# Fitting a nanobody to a helical face of a DUF86 domain-containing protein

This site on a DUF86 domain-containing protein mixes greasy side chains with charged ones, so a binder has to cover the former without burying the latter unpaired. All structures and binding outcomes here are computed predictions, not measurements.

Target: MKSRLGDKVRLLHIKEAIIEVLSYVDGVNFEAFEANSMIYNASIRQLEVIGEASNRLSEELRKQYPNIPWRQIVGLRNMLIHEYFGVDINIVWDVIRNELPPLLITINEMIDLLEEE

Starting nanobody: QVQLQESGGGLVQPGSSLRLSCAASGFLFDFRAMHWVRQAPGKGPEWVSIISADGDKINYATSVKGRFSISRDNPSKTLYLQMNSLRPEDSAVYYCARSAGWDDLTPSVDAVDYRGQGTQVTVSS

Here is the predicted structure of the unmutated complex.
Amino acid sequence: MKSRLGDKVRLLHIKEAIIEVLSYVDGVNFEAFEANSMIYNASIRQLEVIGEASNRLSEELRKQYPNIPWRQIVGLRNMLIHEYFGVDINIVWDVIRNELPPLLITINEMIDLLEEE
Amino acid sequence: QVQLQESGGGLVQPGSSLRLSCAASGFLFDFRAMHWVRQAPGKGPEWVSIISADGDKINYATSVKGRFSISRDNPSKTLYLQMNSLRPEDSAVYYCARSAGWDDLTPSVDAVDYRGQGTQVTVSS
Repeated sequence: MKSRLGDKVRLLHIKEAIIEVLSYVDGVNFEAFEANSMIYNASIRQLEVIGEASNRLSEELRKQYPNIPWRQIVGLRNMLIHEYFGVDINIVWDVIRNELPPLLITINEMIDLLEEE
Repeated sequence: QVQLQESGGGLVQPGSSLRLSCAASGFLFDFRAMHWVRQAPGKGPEWVSIISADGDKINYATSVKGRFSISRDNPSKTLYLQMNSLRPEDSAVYYCARSAGWDDLTPSVDAVDYRGQGTQVTVSS
């Protein structure tokens, strides 16, 4: 169930998935990323983990962070698989490079606030 | 690289309509609330309108409410501003602008991180 009690675990799953994806692309440029199906498929799976864990966050928590695009994050899988040939690698790369680093900062702040009960 | 390119401005008479467009590239348009901002000669920037990332939440400055309509088309990465019943005081350079905080709906020029080069709207009597 989507309850406040499980939100910390779900945030930790999101954090771990972001860190994992950022490690996959450390030192990798777009040309190498596009050419390496092991890297971009592993990245896609972590983006799906982020979306699923975000979907399980409580409505109460999500309402506290209305500037986070929760619908779009939850729908990452649909964005990734609706493209011709199954995956738009440009979208995957853009999410990793431009959206995940600031999201990680926000996720860490959310975890810290929950720990301060 | 974030790019925002406005078009559709022009010289019109009072009471006319114009439709502005903004082509977005270099970022995930779908993740961002988007703004229109305008700046008249000799004045500071004025916030005009905002639309949420999925288009379901919209707000306007009091001076344009009821006359202007913001919309977006996420598949084409395009933001629009329909301007009806234009007045001389609407004359300005109109800028498409991206929210700094994803789907942050703060209705302020201080809440944007990028804007385009602008399109001139001139309403002359």

Numbering is sequential along each chain, not an antibody scheme, and residues are the nanobody's unless labelled as the target's. Each design is compared with its parent sequence, the best so far.

## CDR2 and target Arg71 and Gln72

D54E lengthens Asp54, which forms a salt bridge with target Arg71. Once the edit is made, the predicted interaction is badly undermined, and no reliable pose emerges. The charge is unchanged, so geometry may be the issue in this background.

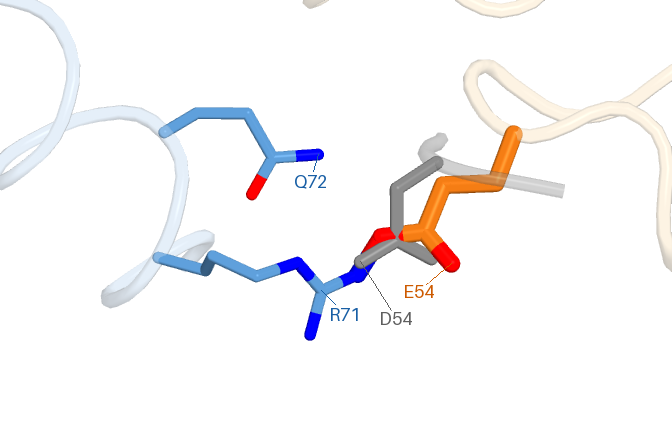
D54E beside target Arg71 and Gln72, with the old side chain gray, the new one orange and target residues blue. Dashes in these pictures mark polar contacts in a single prediction; some don't hold up in repeat predictions, and the text doesn't count them.

A53L enlarges Ala53, which only grazes target Gln72. Here's the deal: it is predicted to bind far worse. With no trustworthy pose, a poor fit for leucine's shape is only a guess.

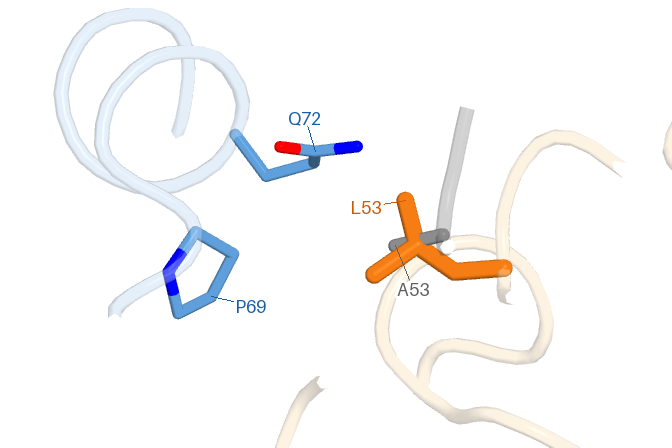
A53L beside target Pro69 and Gln72.

## The nonpolar contacts of CDR1 and CDR3

F27H+W102Y changes two aromatics. Phe27 brushes target Asp94, while Trp102 lies against target Ile68, Pro69, Pro102 and Leu103 and hydrogen-bonds to target Glu99. Predicted binding heads sharply downward, without a dependable pose. Tyrosine probably cannot cover what the indole does, though either edit could be responsible.

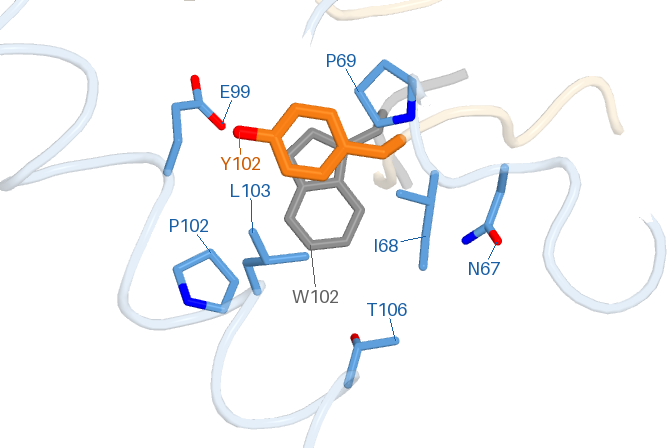
W102Y, laid onto the earlier design's pose, near target Ile68, Pro69, Glu99, Pro102 and Leu103.

L28R+G101L replaces Leu28, which rests on target Val95 and Glu99, and Gly101, which skims target Asn67. Against the parent sequence, the modelled result is far worse, and the nanobody cannot be placed with confidence. Charge on a greasy patch or lost glycine flexibility could each explain it.

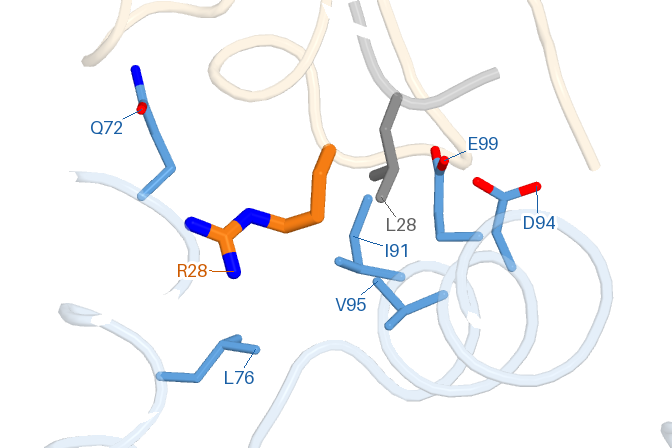
L28R near target Leu76, Ile91, Val95 and Glu99.

L28M, still made on the starting sequence, changes that same contact with target Val95 and Glu99. Computationally, it binds more favorably than the parent sequence. Met28 keeps both neighbors and adds target Ile91, while Asp54 gains a hydrogen bond to target Gln72. A flexible, unbranched chain probably reaches farther along this nonpolar surface. L28M carries forward.

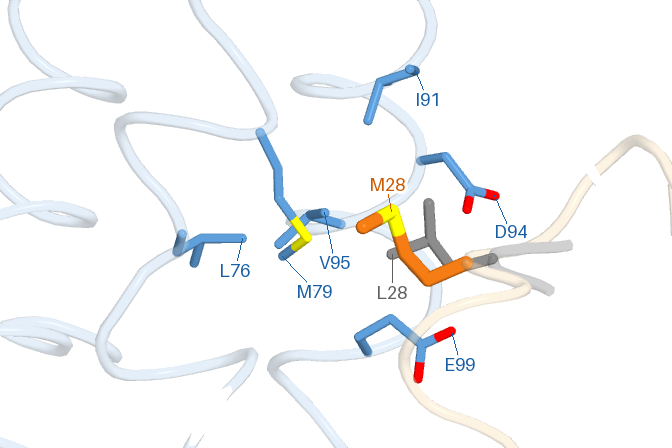
L28M among target Leu76, Met79, Ile91, Val95 and Glu99.

## CDR2 around target Pro69, Arg71 and Gln72

A53I+D54E edits Ala53, in faint contact with target Gln72, and Asp54, bonded to target Arg71 and Gln72. In comparison to the parent sequence, it shows a gain in predicted affinity. Ile53 settles against target Pro69 and Gln72. Glu54 keeps both polar bonds and also leans on target Arg71, although Asp30 loses a backbone hydrogen bond to target Gln72.

Context evidently matters, given how D54E and A53L fare alone. Beta-branched isoleucine may seat the loop where glutamate's length fits, but Met28 is also present now. Both edits carry forward.

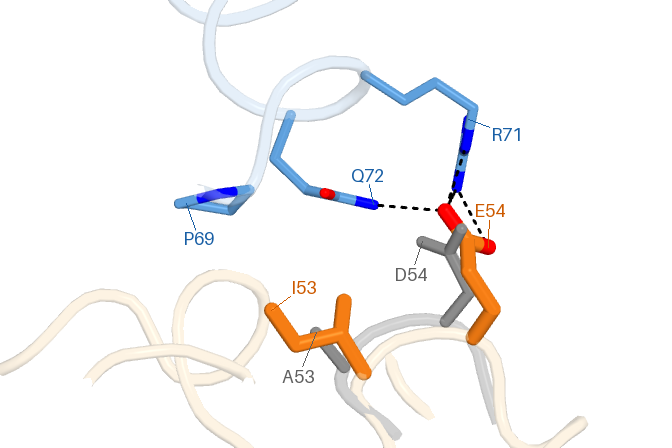
A53I+D54E beside target Pro69, Arg71 and Gln72.

## The aromatic positions and their neighbors

W102H shrinks the ring that spans target Ile68, Pro69, Pro102 and Leu103 and bonds to target Glu99. Once it is made, the modelled interaction is severely weakened, leaving no credible pose. Histidine can also donate a hydrogen bond, so what is missing is probably tryptophan's broad nonpolar face.

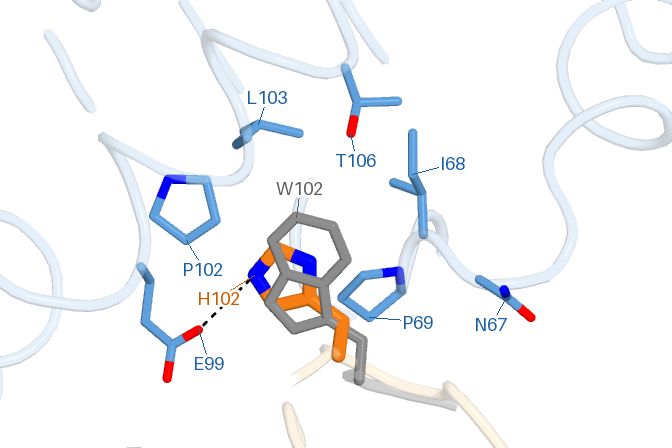
W102H near target Ile68, Pro69, Glu99, Pro102 and Leu103.

F31H+D103Q changes Phe31 in CDR1, seated on target Pro69, Gln72, Leu76 and Glu99, and Asp103 in CDR3, which contacts target Asn67 and hydrogen-bonds to it backbone to backbone. The deal with this variant is much poorer predicted binding.

His31 hydrogen-bonds to target Glu99 and the backbone of target Gln72 but leaves the proline and leucine, and Gln103 hardly reaches target Asn67. Contacts appear elsewhere with target Asn90 and Asp94, while Met28 loses target Val95, Asp30 loses target Met79 and Arg32 loses its salt bridge to target Glu99. The interface seems to shift, and the new polar bonds apparently do not compensate.

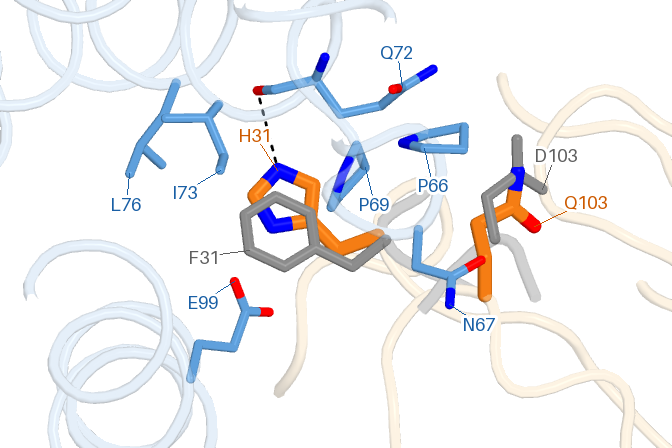
F31H+D103Q near target Asn67, Pro69, Gln72, Leu76 and Glu99.

F31L+D103T revisits the ring on target Pro69 and Leu76 and the link to target Asn67. The direction for predicted binding is steeply down. No firm pose is available to show whether losing the ring or branching near that backbone bond matters more.

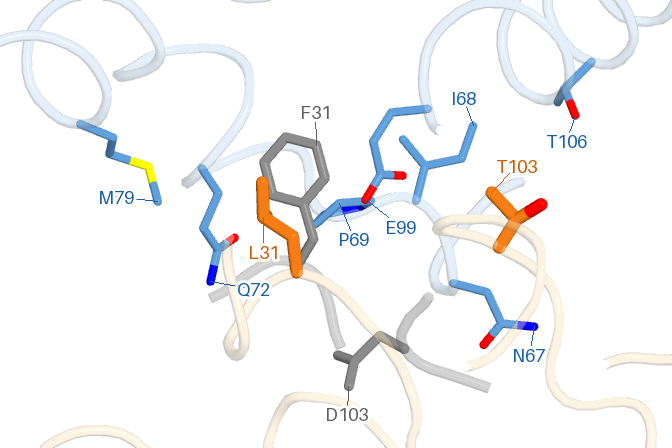
F31L+D103T near target Asn67, Pro69, Gln72 and Glu99.

G26L+D103N replaces Gly26 in CDR1, marginally touching target Ile91 and Asp94, and neutralizes Asp103 beside target Asn67. Against the parent sequence, the computed result is better. Leu26 meets target Asn90, Asn103 preserves the packing and backbone bond, and Phe31 adds target Ile73. Asparagine's aspartate-like shape may suit this spot, but neither edit is tested alone. Both carry forward.

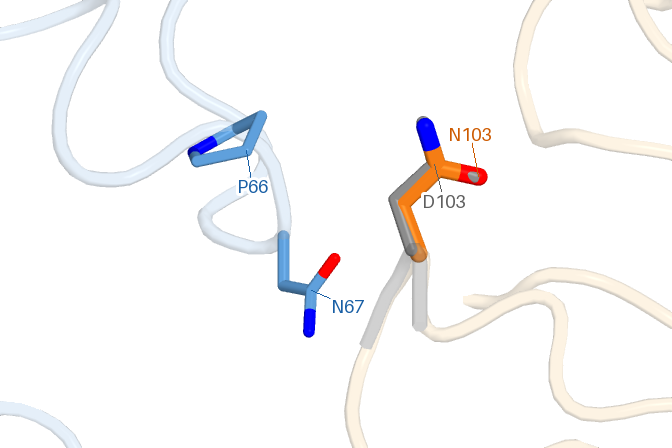
D103N beside target Pro66 and Asn67.

F27P+F31L alters Phe27, at the fringe of target Ile91 and Asp94, and Phe31, now against target Pro69, Gln72, Ile73, Leu76 and Glu99. Computationally, it binds far less favorably, with no convincing pose. Proline may distort CDR1, and leucine may fill the ring's space poorly.

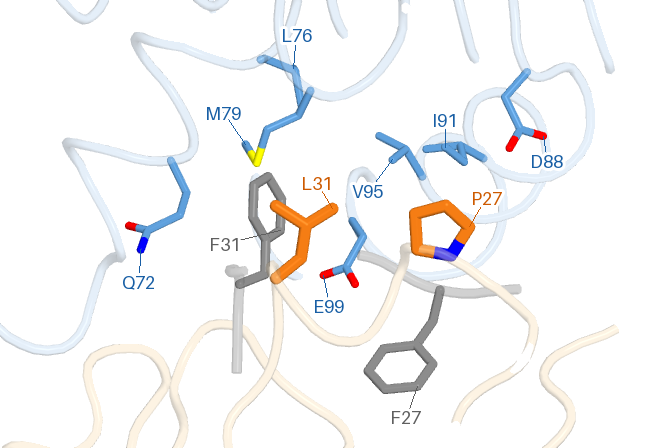
F27P+F31L near target Gln72, Leu76, Ile91 and Val95.

D30R+F31I reverses the charge of Asp30, which lies on target Met79, and replaces the same Phe31 ring. Compared with the parent sequence, it shows a large loss of expected affinity. Arg30 still meets target Met79, but Ile31 misses target Ile73 and Leu76. That gap is a plausible cause, as is the charge reversal.

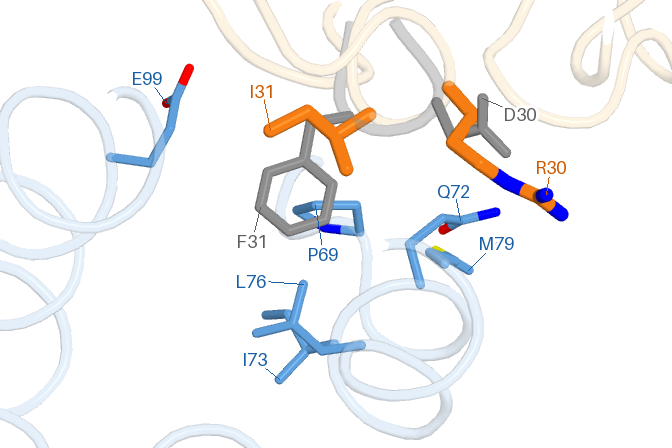
D30R+F31I near target Pro69, Gln72, Ile73, Leu76 and Met79.

F31A alone cuts that ring back to a methyl group. Once it is made, the predicted interaction is weakened. Ala31 retains only target Pro69 and Gln72, and Met28 loses target Ile91, although Asp30 and Glu54 pick up contacts with target Gln72 and Arg71, respectively. Lost nonpolar packing is the likely cost. The paired Phe31 edits fall further, so their partner edits or awkward replacement shapes probably contribute.

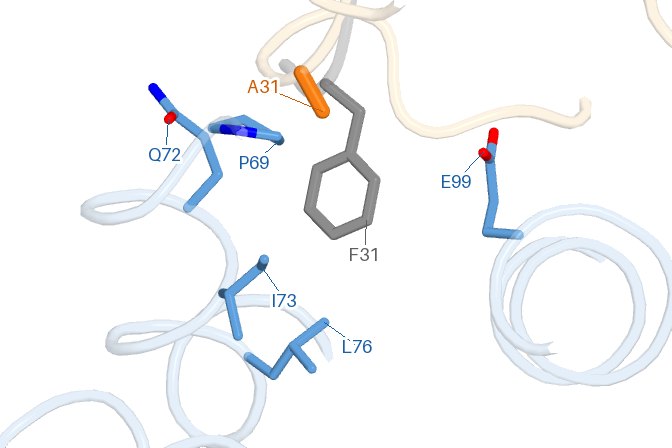
F31A near target Pro69, Gln72, Ile73, Leu76 and Glu99.

## CDR1 along the target helix from Asn90 to Glu99

L26Q+D104A changes Leu26, resting on target Asn90, and Asp104 in CDR3, now only grazing target Asn67. Here's the deal: predicted binding is about the same, and the parent sequence stays. Gln26 brushes target Asn90, Ile91 and Asp94, and Ala104 remains marginal. Both positions appear tolerant.

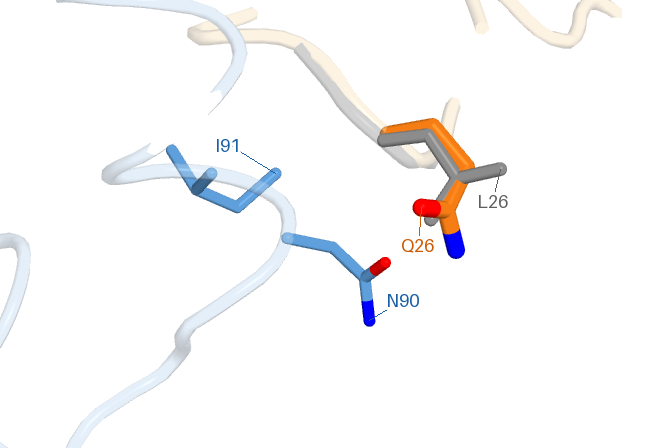
L26Q beside target Asn90 and Ile91.

R32N+R98K replaces Arg32, salt-bridged to target Glu99, and Arg98 in CDR3, which scarcely touches that glutamate. In summary, modelled binding moves far downward. Asn32 only skims target Glu99, and Lys98 has no lasting target contact. The missing salt bridge is the likeliest cause, though it is not isolated.

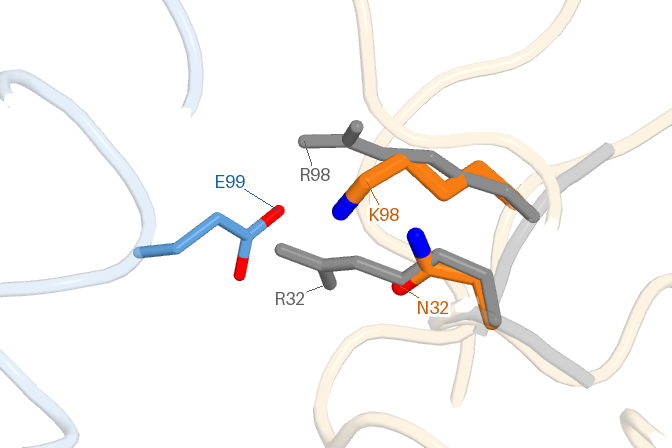
R32N+R98K beside target Glu99.

F27L+F31L swaps out the ring bordering target Ile91 and Asp94 and the one covering target Pro69, Ile73 and Leu76. Against the parent sequence, the prediction is far worse, and no pose is secure. Hydrophobicity alone seems insufficient at one or both positions.

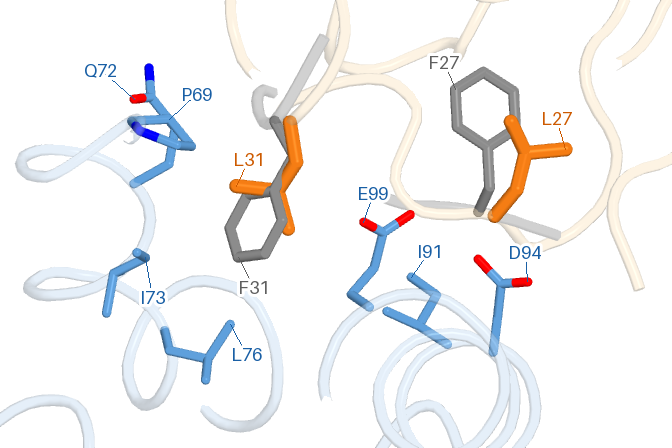
F27L+F31L near target Pro69, Ile73, Leu76, Ile91 and Asp94.

## What this surface wants

The best design carries G26L+L28M+A53I+D54E+D103N. It is predicted to bind far better than the start, with a confidently modelled interface.

Final sequence: QVQLQESGGGLVQPGSSLRLSCAASLFMFDFRAMHWVRQAPGKGPEWVSIISIEGDKINYATSVKGRFSISRDNPSKTLYLQMNSLRPEDSAVYYCARSAGWNDLTPSVDAVDYRGQGTQVTVSS

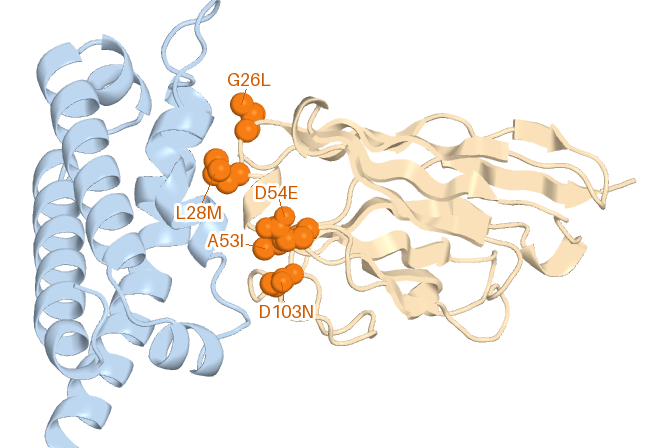
The final complex, with the target pale blue, the nanobody pale orange and side chains that differ from the start as orange spheres.

The predictions favor two aromatic anchors: Trp102 over target Ile68, Pro69, Pro102 and Leu103, and Phe31 over target Pro69, Gln72, Ile73 and Leu76. Target Glu99 is best left paired with Arg32 and the tryptophan's hydrogen bond.

Around that core, they favor flexible, nonpolar Met28, which ends up against target Leu76, Met79, Ile91 and Val95, and Ile53 together with Glu54 facing target Pro69, Arg71 and Gln72. Asn103 keeps the backbone link to target Asn67, while positions 26 and 104 appear to allow some freedom.

The predictions argue against shrinking either anchor and, on evidence from paired edits, against removing Arg32 or charging position 28. Even a conservative swap such as D54E needs judging alongside its neighbors.